# Fitting an antibody to an XRE family regulator

The surface this antibody Fv covers is a mostly helical patch on a bacterial XRE family transcriptional regulator, with hydrophobic and charged side chains lying close together. Every structure and binding effect described here is computed, not measured.

Target sequence: MKLYGYRGKSNISGLRIRQARVKRKFSQEDLAKKLQLIGLDITQKTISNIENGNRIVPDYELQFYAKVLQVGILWLLGMTDDKS

Starting binder: VH: QVQLLESGGKLVKPGGSLRLSCAASGFTFKKHGMIWIRQAPGKGLEWISYISRSGGSKIYADSLMGRFTISRDNAKNSLYLQMNSLRTEDTAVYYCARLALYIFIGDRPTVEKDHWGQGTLVTVSS VL: DIVMTQSPLSLPVTPGEPASISCRSSQSFLEGFDIDFLEWYLQKPGQSPQLLIYLFDSRASGVPDRFSGSGSGTDFTLKISRVEAEDAGVYYCMQRGQYPPTFGGGTKVEIK

Co-folded model of the target and the binder:
């Protein structure tokens, strides 16, 4: 189901998810595997869509990204420059 | 009540093939990734394969050397393991499972309970 | 692959006495996480495994408080404060901090 866009994107966190992933030198497949390992069943294709702003990021997914990428949720949302 | 029921285990000669099935009920099967784990007689547990909820991602233990294929049919709530070029070392009880699902709400993560089938015995012998 | 080494391999225990099982990993499995994804499972005779402990020290729902987990880094311990007859079976540690998930070799707890 396609939901309403925000400023032409389906999320606001995708850019910082990509930034944190690249800094850790994870491929999109690496990130997908680590998320799958702890129970967020998501594919490399979905990570790509998230990072490009083409897929909604539900609030419960943000904690998974924060844990795996070792960044704070507020940083993912662009609410602070402090990655913690 | 979540139930996972494996079937298809039997005696097969080396070099043979066998397809295992796992029937799922009591949860929304299509929303979850699934795994196979095996246990050789008198031995420990070995994770062998994972499949994502859509079937779009599949991961195999290197020890399988490309001989096994995991698949699923979400319309039938079923998980499968196609085993080819079977060897005596593949003799084991095969479990389908959904490991505990982590829930990151509050100060400390919690889990939804893991679920395992009863297992199905595959014997590979001349 | 991360090798998980358990000791002892066999643990005969008198009912009512404590038991302790060690699990060591060949390397850290924290990469990309801030917490240890170390789990303990019990496989009772004739049954499938079942989760006892997650995140190295947290009891799964319905697990009695005589079971406790501890550890950090590469060294983890499961303790049973007073063993009961129903605790017999094989205990496995498992890490899922890195692919592939790997299990320890198991510790068989026998009630004497």
């Amino acid at each position: 189901m396609k939901l309403y866009g925000y400023r032409g994107k389906s999320n606001i966190s995708g850019l910082r998810i990509r930034q944190a992933r690249v800094k850790r030198k994870f491929s999109q497949e690496d990130l997908a595997k680590k998320l799958q390992l702890i129970g967020l069943d998501i594919t490399q294709k979905t990570i790509s869509n998230i990072e490009n702003g083409n897929r909604i990021v539900p609030d419960y997914e943000l904690q998974f990204y924060a844990k795996v990428l070792q960044v704070g949720i507020l940083w993912l949302l662009g609410m602070t420059d402090d990655k913690s | 009540q979540v139930q996972l029921l494996e079937s298809g285990g039997k005696l097969v000669k080396p070099g043979g093939s066998l397809r295992l099935s796992c029937a799922a009920s009591g949860f929304t099967f299509k929303k979850h990734g699934m795994i196979w784990i095996r246990q050789a007689p008198g031995k420990g547990l070995e994770w062998i394969s994972y499949i994502s909820r859509s079937g779009g991602s599949k991961i195999y233990a290197d020890s399988l050397m490309g001989r096994f294929t995991i698949s699923r049919d979400n319309a039938k709530n079923s998980l499968y393991l196609q085993m080819n070029s079977l060897r005596t070392e593949d003799t084991a009880v095969y479990y389908c499972a959904r490991l505990a699902l982590y829930i990151f709400i509050g100060d400390r993560p919690t889990v939804e309970k893991d679920h395992w089938g009863q297992g199905t015995l595959v014997t590979v012998s001349s | 692959d991360i090798v998980m080494t358990q000791s002892p391999l066999s643990l005969p225990v008198t009912p009512g006495e404590p038991a302790s099982i060690s699990c060591r990993s060949s390397q850290s499995f924290l990469e990309g996480f801030d917490i240890d994804f170390l789990e303990w499972y019990l496989q009772k005779p004739g049954q499938s495994p079942q989760l006892l402990i997650y995140l190295f020290d947290s009891r799964a729902s319905g697990v009695p408080d005589r079971f406790s987990g501890s550890g950090s880094g590469t060294d983890f311990t499961l303790k049973i404060s007073r063993v009961e007859a129903e605790d017999a079976g094989v205990y496995y540690c498992m890490q899922r901090g890195q692919y592939p998930p790997t299990f320890g070799g198991g510790t068989k707890v026998e009630i004497k």

Numbering is sequential along each chain, with no antibody scheme applied. Binder residues are marked heavy or light, and all others are the target's. Each round is compared with the baseline, the best design so far.

## Contacts around Leu37 and Phe64

Do heavy Phe104 to Gly and light Arg96 to Lys improve affinity? The phenylalanine rests against Gln63, Phe64 and Lys67 and makes a backbone hydrogen bond to Gln63. The arginine lies against Leu37 and hydrogen-bonds to its backbone.

No, predicted affinity drops sharply, and no reliable pose emerges. Losing the ring or the arginine's guanidinium group could be responsible.

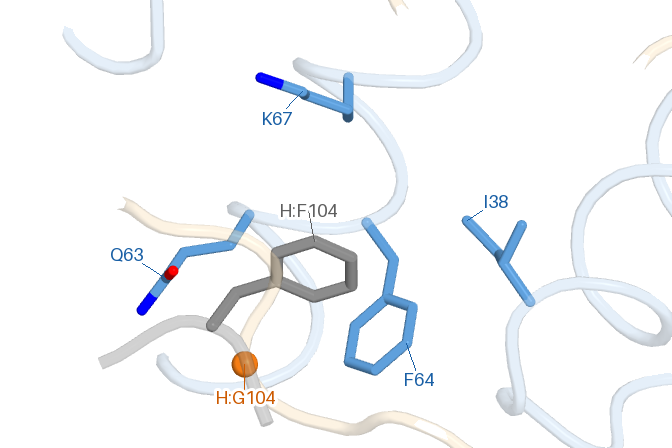
Heavy Phe104 to Gly near Gln63, Phe64 and Lys67, with old side chains gray, new ones orange and target residues blue. Here and below, any dashes link polar atoms that lie close in one sampled model; only those that persist from model to model count as bonds in the text.

How would the binder fare with heavy Tyr50 to Asn and light Arg96 to Ser? The tyrosine leans on Gln36, the arginine on Leu37.

Likely far worse than the baseline. The binder cannot be placed with confidence, perhaps because the smaller side chains fall short of their partners.

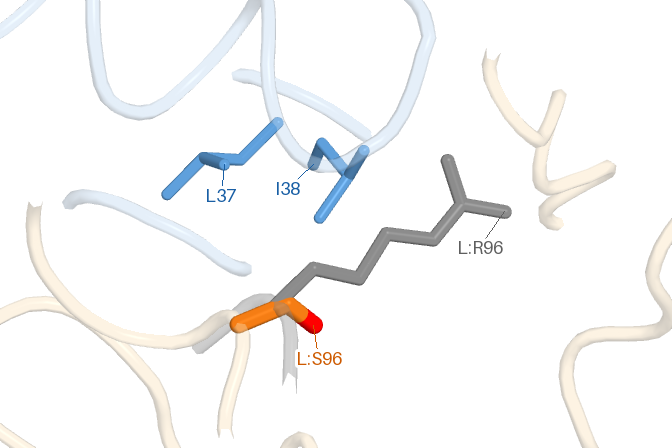
Light Arg96 to Ser beside Leu37 and Ile38.

Are light Gly32 to Leu and light Arg96 to Leu bad news for binding? The glycine grazes Gln70, while the arginine bonds to Leu37's backbone.

Yes, modelled binding suffers badly, leaving no dependable pose. A leucine side chain cannot donate that hydrogen bond, though replacing the flexible glycine may also hurt.

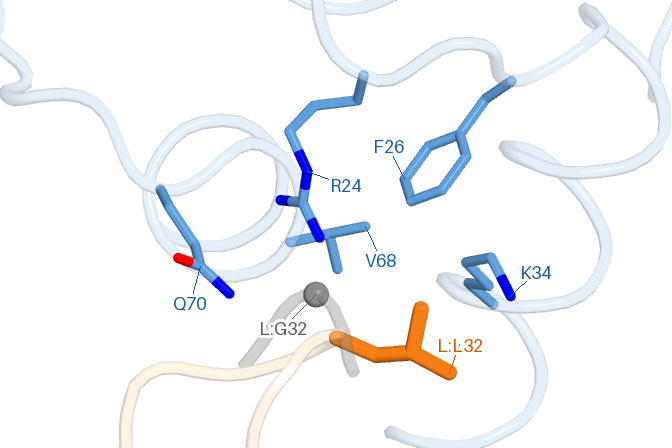
Light Gly32 to Leu near Val68 and Gln70.

## Contacts around Asp41 and Gln70

What do heavy Ser52 to His and light Phe33 to Glu do to affinity? The serine just reaches Asp41, and the phenylalanine makes a backbone hydrogen bond to Gln70.

They leave predicted affinity about the same, so the baseline stays. The histidine meets Gln36 and hydrogen-bonds to Asp41, but the Gln70 bond goes, as does heavy Arg53's backbone bond to Asp41. Gains and losses may cancel.

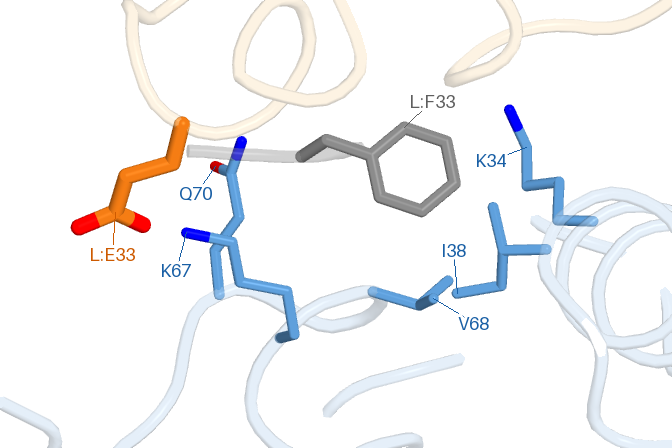
Light Phe33 to Glu near Lys67, Val68 and Gln70.

Would you expect heavy Gly33 to Glu and light Gly32 to Leu to help engagement? These glycines brush Asp41 and Gln70, respectively.

No, they should hinder it greatly. With no trustworthy pose, crowding or repulsion from Asp41 can only be guessed at.

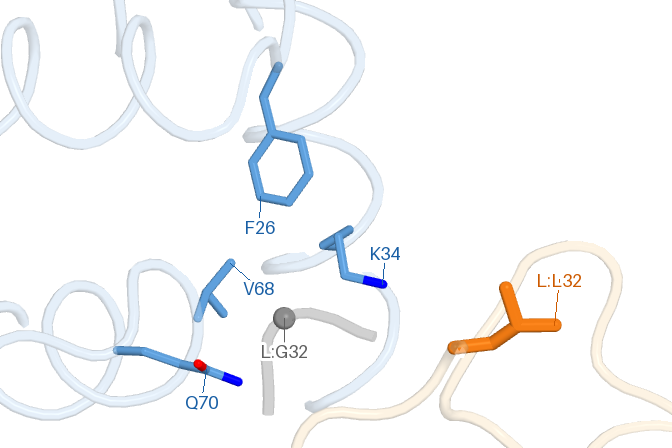
Light Gly32 to Leu, overlaid on the earlier pose near Val68 and Gln70.

Does affinity improve with heavy Phe104 to Ser and light Phe33 to Leu? The heavy residue covers Gln63, Phe64 and Lys67, and the light one bonds to Gln70.

No, computed affinity falls steeply and the pose is uncertain. A small polar serine probably cannot replace the ring's broad packing surface.

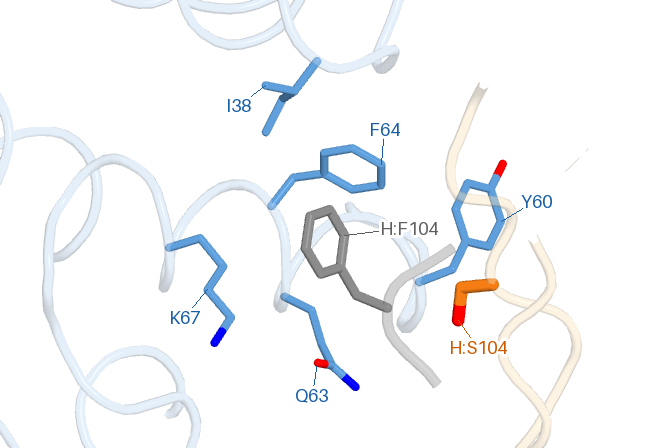
Heavy Phe104 to Ser, overlaid on the earlier pose near Gln63, Phe64 and Lys67.

Were the binder to carry heavy Ser52 to Asn and light Gln98 to Glu, how would it fare? The serine skims Asp41, and the glutamine skims Lys34 and Leu37.

Likely far better, and both substitutions enter the baseline. The asparagine nestles against Asp41 and hydrogen-bonds to it, while the glutamate forms a salt bridge with Lys34. Elsewhere, heavy Tyr50 reaches Leu37, light Tyr99 bonds to Asp30, and light Phe29 gains a backbone bond to Gln70. Giving two charged residues complementary partners plausibly explains the gain, though neither substitution is tested alone.

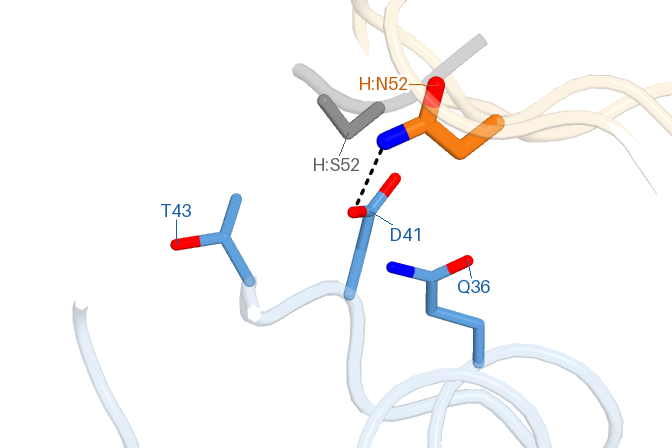
Heavy Ser52 to Asn beside Gln36, Asp41 and Thr43.

## Heavy CDR3 and its neighbors

How do heavy Leu101 to His and heavy Tyr102 to Ile affect affinity? The leucine grazes Ile38 and Gly39. The tyrosine presses on Ile38, and their backbones share a hydrogen bond.

They greatly reduce predicted affinity. The histidine bonds to Gly39's backbone, but the isoleucine only brushes Ile38 and Phe64, and heavy Phe104 leaves Lys67. The lost aromatic packing probably outweighs the new bond.

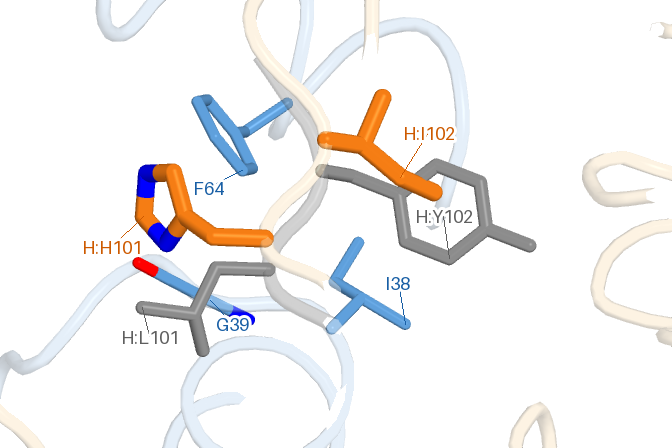
Heavy Tyr102 to Ile and heavy Leu101 to His near Ile38, Gly39 and Phe64.

Should heavy Tyr50 to His and heavy Phe104 to Tyr help the binder engage? The original tyrosine contacts Gln36 and Leu37, and the phenylalanine spans Gln63, Phe64 and Lys67.

No, they are expected to hinder it. The histidine keeps only Gln36, and the new tyrosine loses Lys67 and the backbone bond to Gln63. Light Asp36 gains a salt bridge with Lys67, apparently too little to offset the poorer fit.

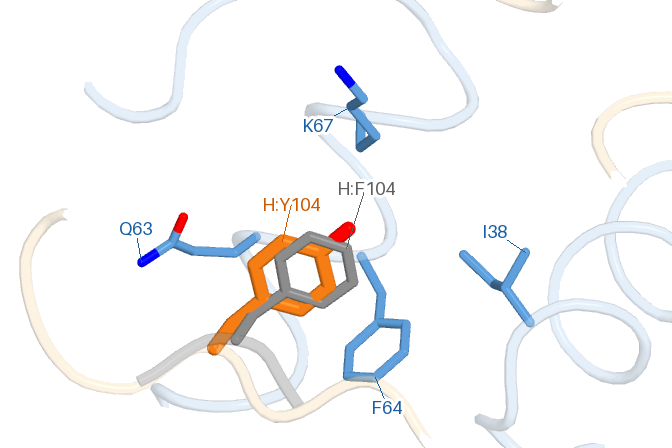
Heavy Phe104 to Tyr beside Gln63, Phe64 and Lys67.

Is it bad news to change heavy Tyr102 to Asp and heavy Gly106 to Leu? The tyrosine holds Ile38, and the glycine makes a backbone hydrogen bond to Gln63.

Yes, predicted binding suffers heavily. The pose shifts, and the aspartate merely skims Gly39. The leucine meets Gln63, while heavy Phe104 loses its packing there and on Lys67. A charged side chain likely suits hydrophobic Ile38 poorly.

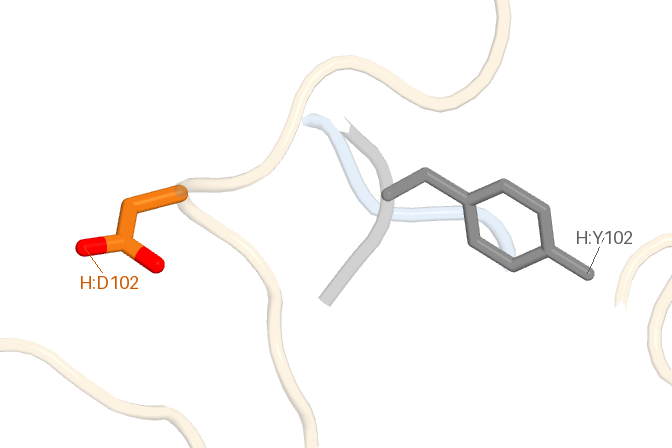
Heavy Tyr102 to Asp, with the old binder overlaid on the new pose and no target residue near enough to draw.

Can heavy Arg53 to Asn and heavy Phe104 to Val improve affinity? The arginine holds Asp41 through packing, a backbone hydrogen bond and a salt bridge. The phenylalanine covers Gln63, Phe64 and Lys67.

No, modelled affinity drops sharply. The asparagine hydrogen-bonds to Asp41 but offers no charge, and the valine hardly reaches Gln63. Either loss could matter.

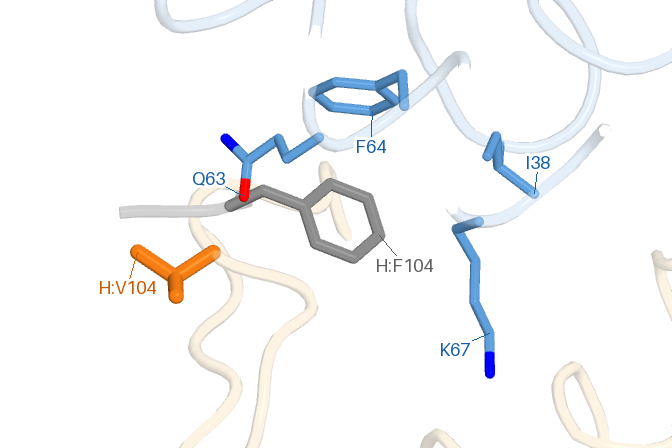
Heavy Phe104 to Val near Gln63, Phe64 and Lys67.

How would heavy Tyr102 to Asn with heavy Phe104 to Gly compare with the baseline? Together these rings cover Ile38, Gln63, Phe64 and Lys67.

Likely far worse, with no credible pose. Removing both presumably strips the loop of its main hydrophobic contacts.

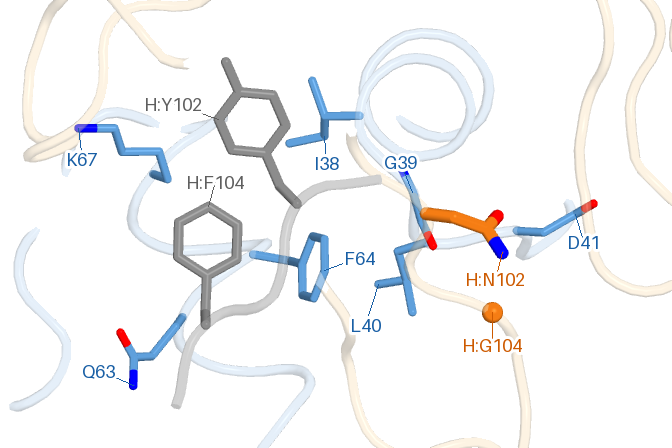
Heavy Phe104 to Gly and heavy Tyr102 to Asn, overlaid on the earlier pose near Ile38 and Phe64.

## The Gly39 to Asp41 loop

What happens to affinity with heavy Asn52 to Asp and heavy Lys58 to Met? The asparagine hydrogen-bonds to Asp41, and the lysine grazes Lys33.

Predicted affinity is greatly reduced. The aspartate puts a negative charge beside Asp41, the methionine finds no lasting contact, and neighboring contacts with Gln36 and Leu37 are lost. Repulsion is the likeliest cause.

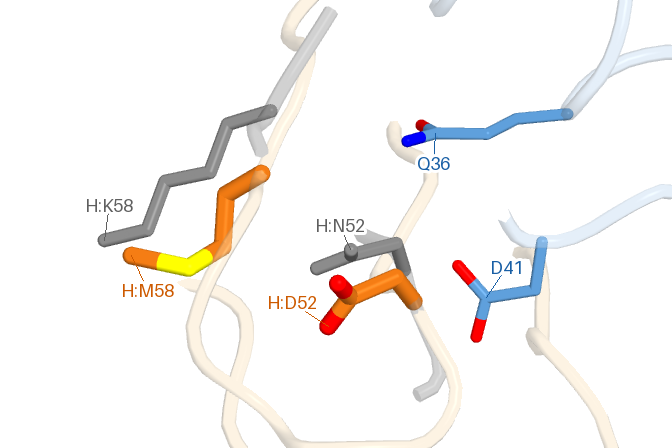
Heavy Asn52 to Asp and heavy Lys58 to Met, with Gln36 and Asp41.

Would you expect help from heavy Leu101 to Arg and light Glu31 to Asp? The leucine brushes Ile38 and Gly39, and the glutamate brushes Arg24 and Gln70.

Yes, engagement is predicted to improve, and both join the baseline. The arginine settles against Gly39, heavy Leu99 reaches Leu37, and the aspartate has no steady partner. The added packing may explain the gain, but the two effects cannot be separated.

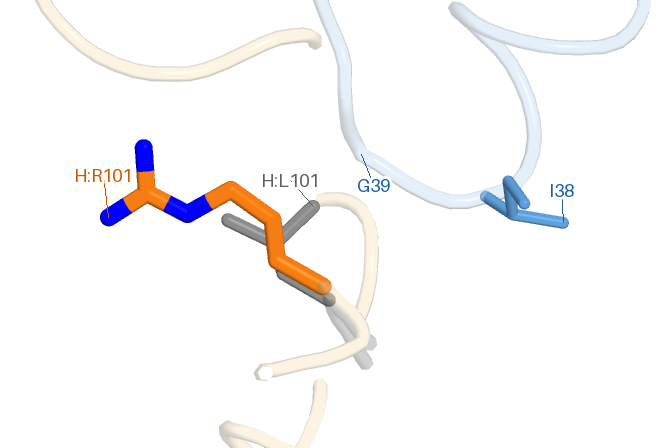
Heavy Leu101 to Arg beside Ile38 and Gly39.

Are heavy Arg53 to Lys and light Ile35 to Leu bad news? The arginine forms a salt bridge with Asp41, while the isoleucine has no stable target contact.

Yes, computed binding suffers severely. The lysine keeps the packing and backbone bond to Asp41 but loses the salt bridge, and the leucine remains unengaged. Some contacts with Leu37 and Asp30 also go. Arginine's forked tip may matter beyond its charge.

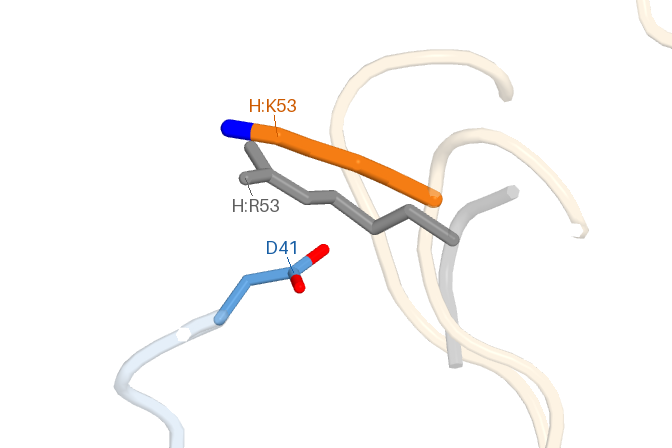
Heavy Arg53 to Lys beside Asp41.

## The whole interface

The best design combines heavy Ser52 to Asn, heavy Leu101 to Arg, light Glu31 to Asp and light Gln98 to Glu. It is predicted to bind far better than the start, with a confidently modelled interface.

Final sequence: VH: QVQLLESGGKLVKPGGSLRLSCAASGFTFKKHGMIWIRQAPGKGLEWISYINRSGGSKIYADSLMGRFTISRDNAKNSLYLQMNSLRTEDTAVYYCARLARYIFIGDRPTVEKDHWGQGTLVTVSS VL: DIVMTQSPLSLPVTPGEPASISCRSSQSFLDGFDIDFLEWYLQKPGQSPQLLIYLFDSRASGVPDRFSGSGSGTDFTLKISRVEAEDAGVYYCMQRGEYPPTFGGGTKVEIK

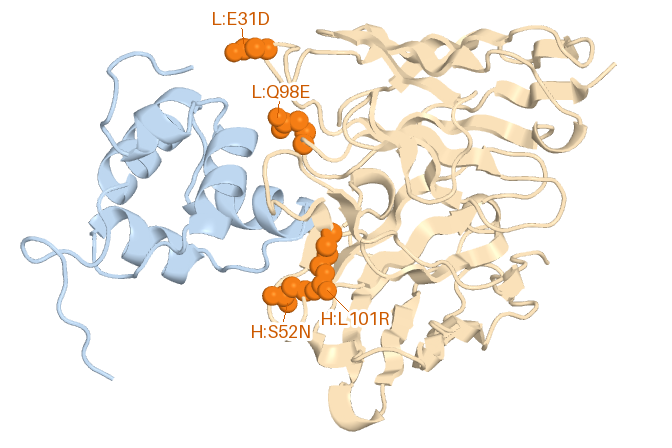
The final complex, with the target pale blue, the binder pale orange and substituted side chains as orange spheres.

The predictions favor aromatic packing on this target's hydrophobic residues, with heavy Tyr102 on Ile38, heavy Phe104 around Phe64 and heavy Tyr50 on Gln36 and Leu37. They also favor keeping light Arg96 as a hydrogen-bond donor to Leu37's backbone.

Around these contacts, they favor complementary partners: heavy Asn52 and heavy Arg53 for Asp41, light Glu98 for Lys34, and the long heavy Arg101 against Gly39.

Because substitutions come in pairs, each preference is an inference. With that caution, the predictions argue against shrinking the rings, placing an acid beside Asp41, enlarging interface glycines, or assuming lysine can stand in for arginine.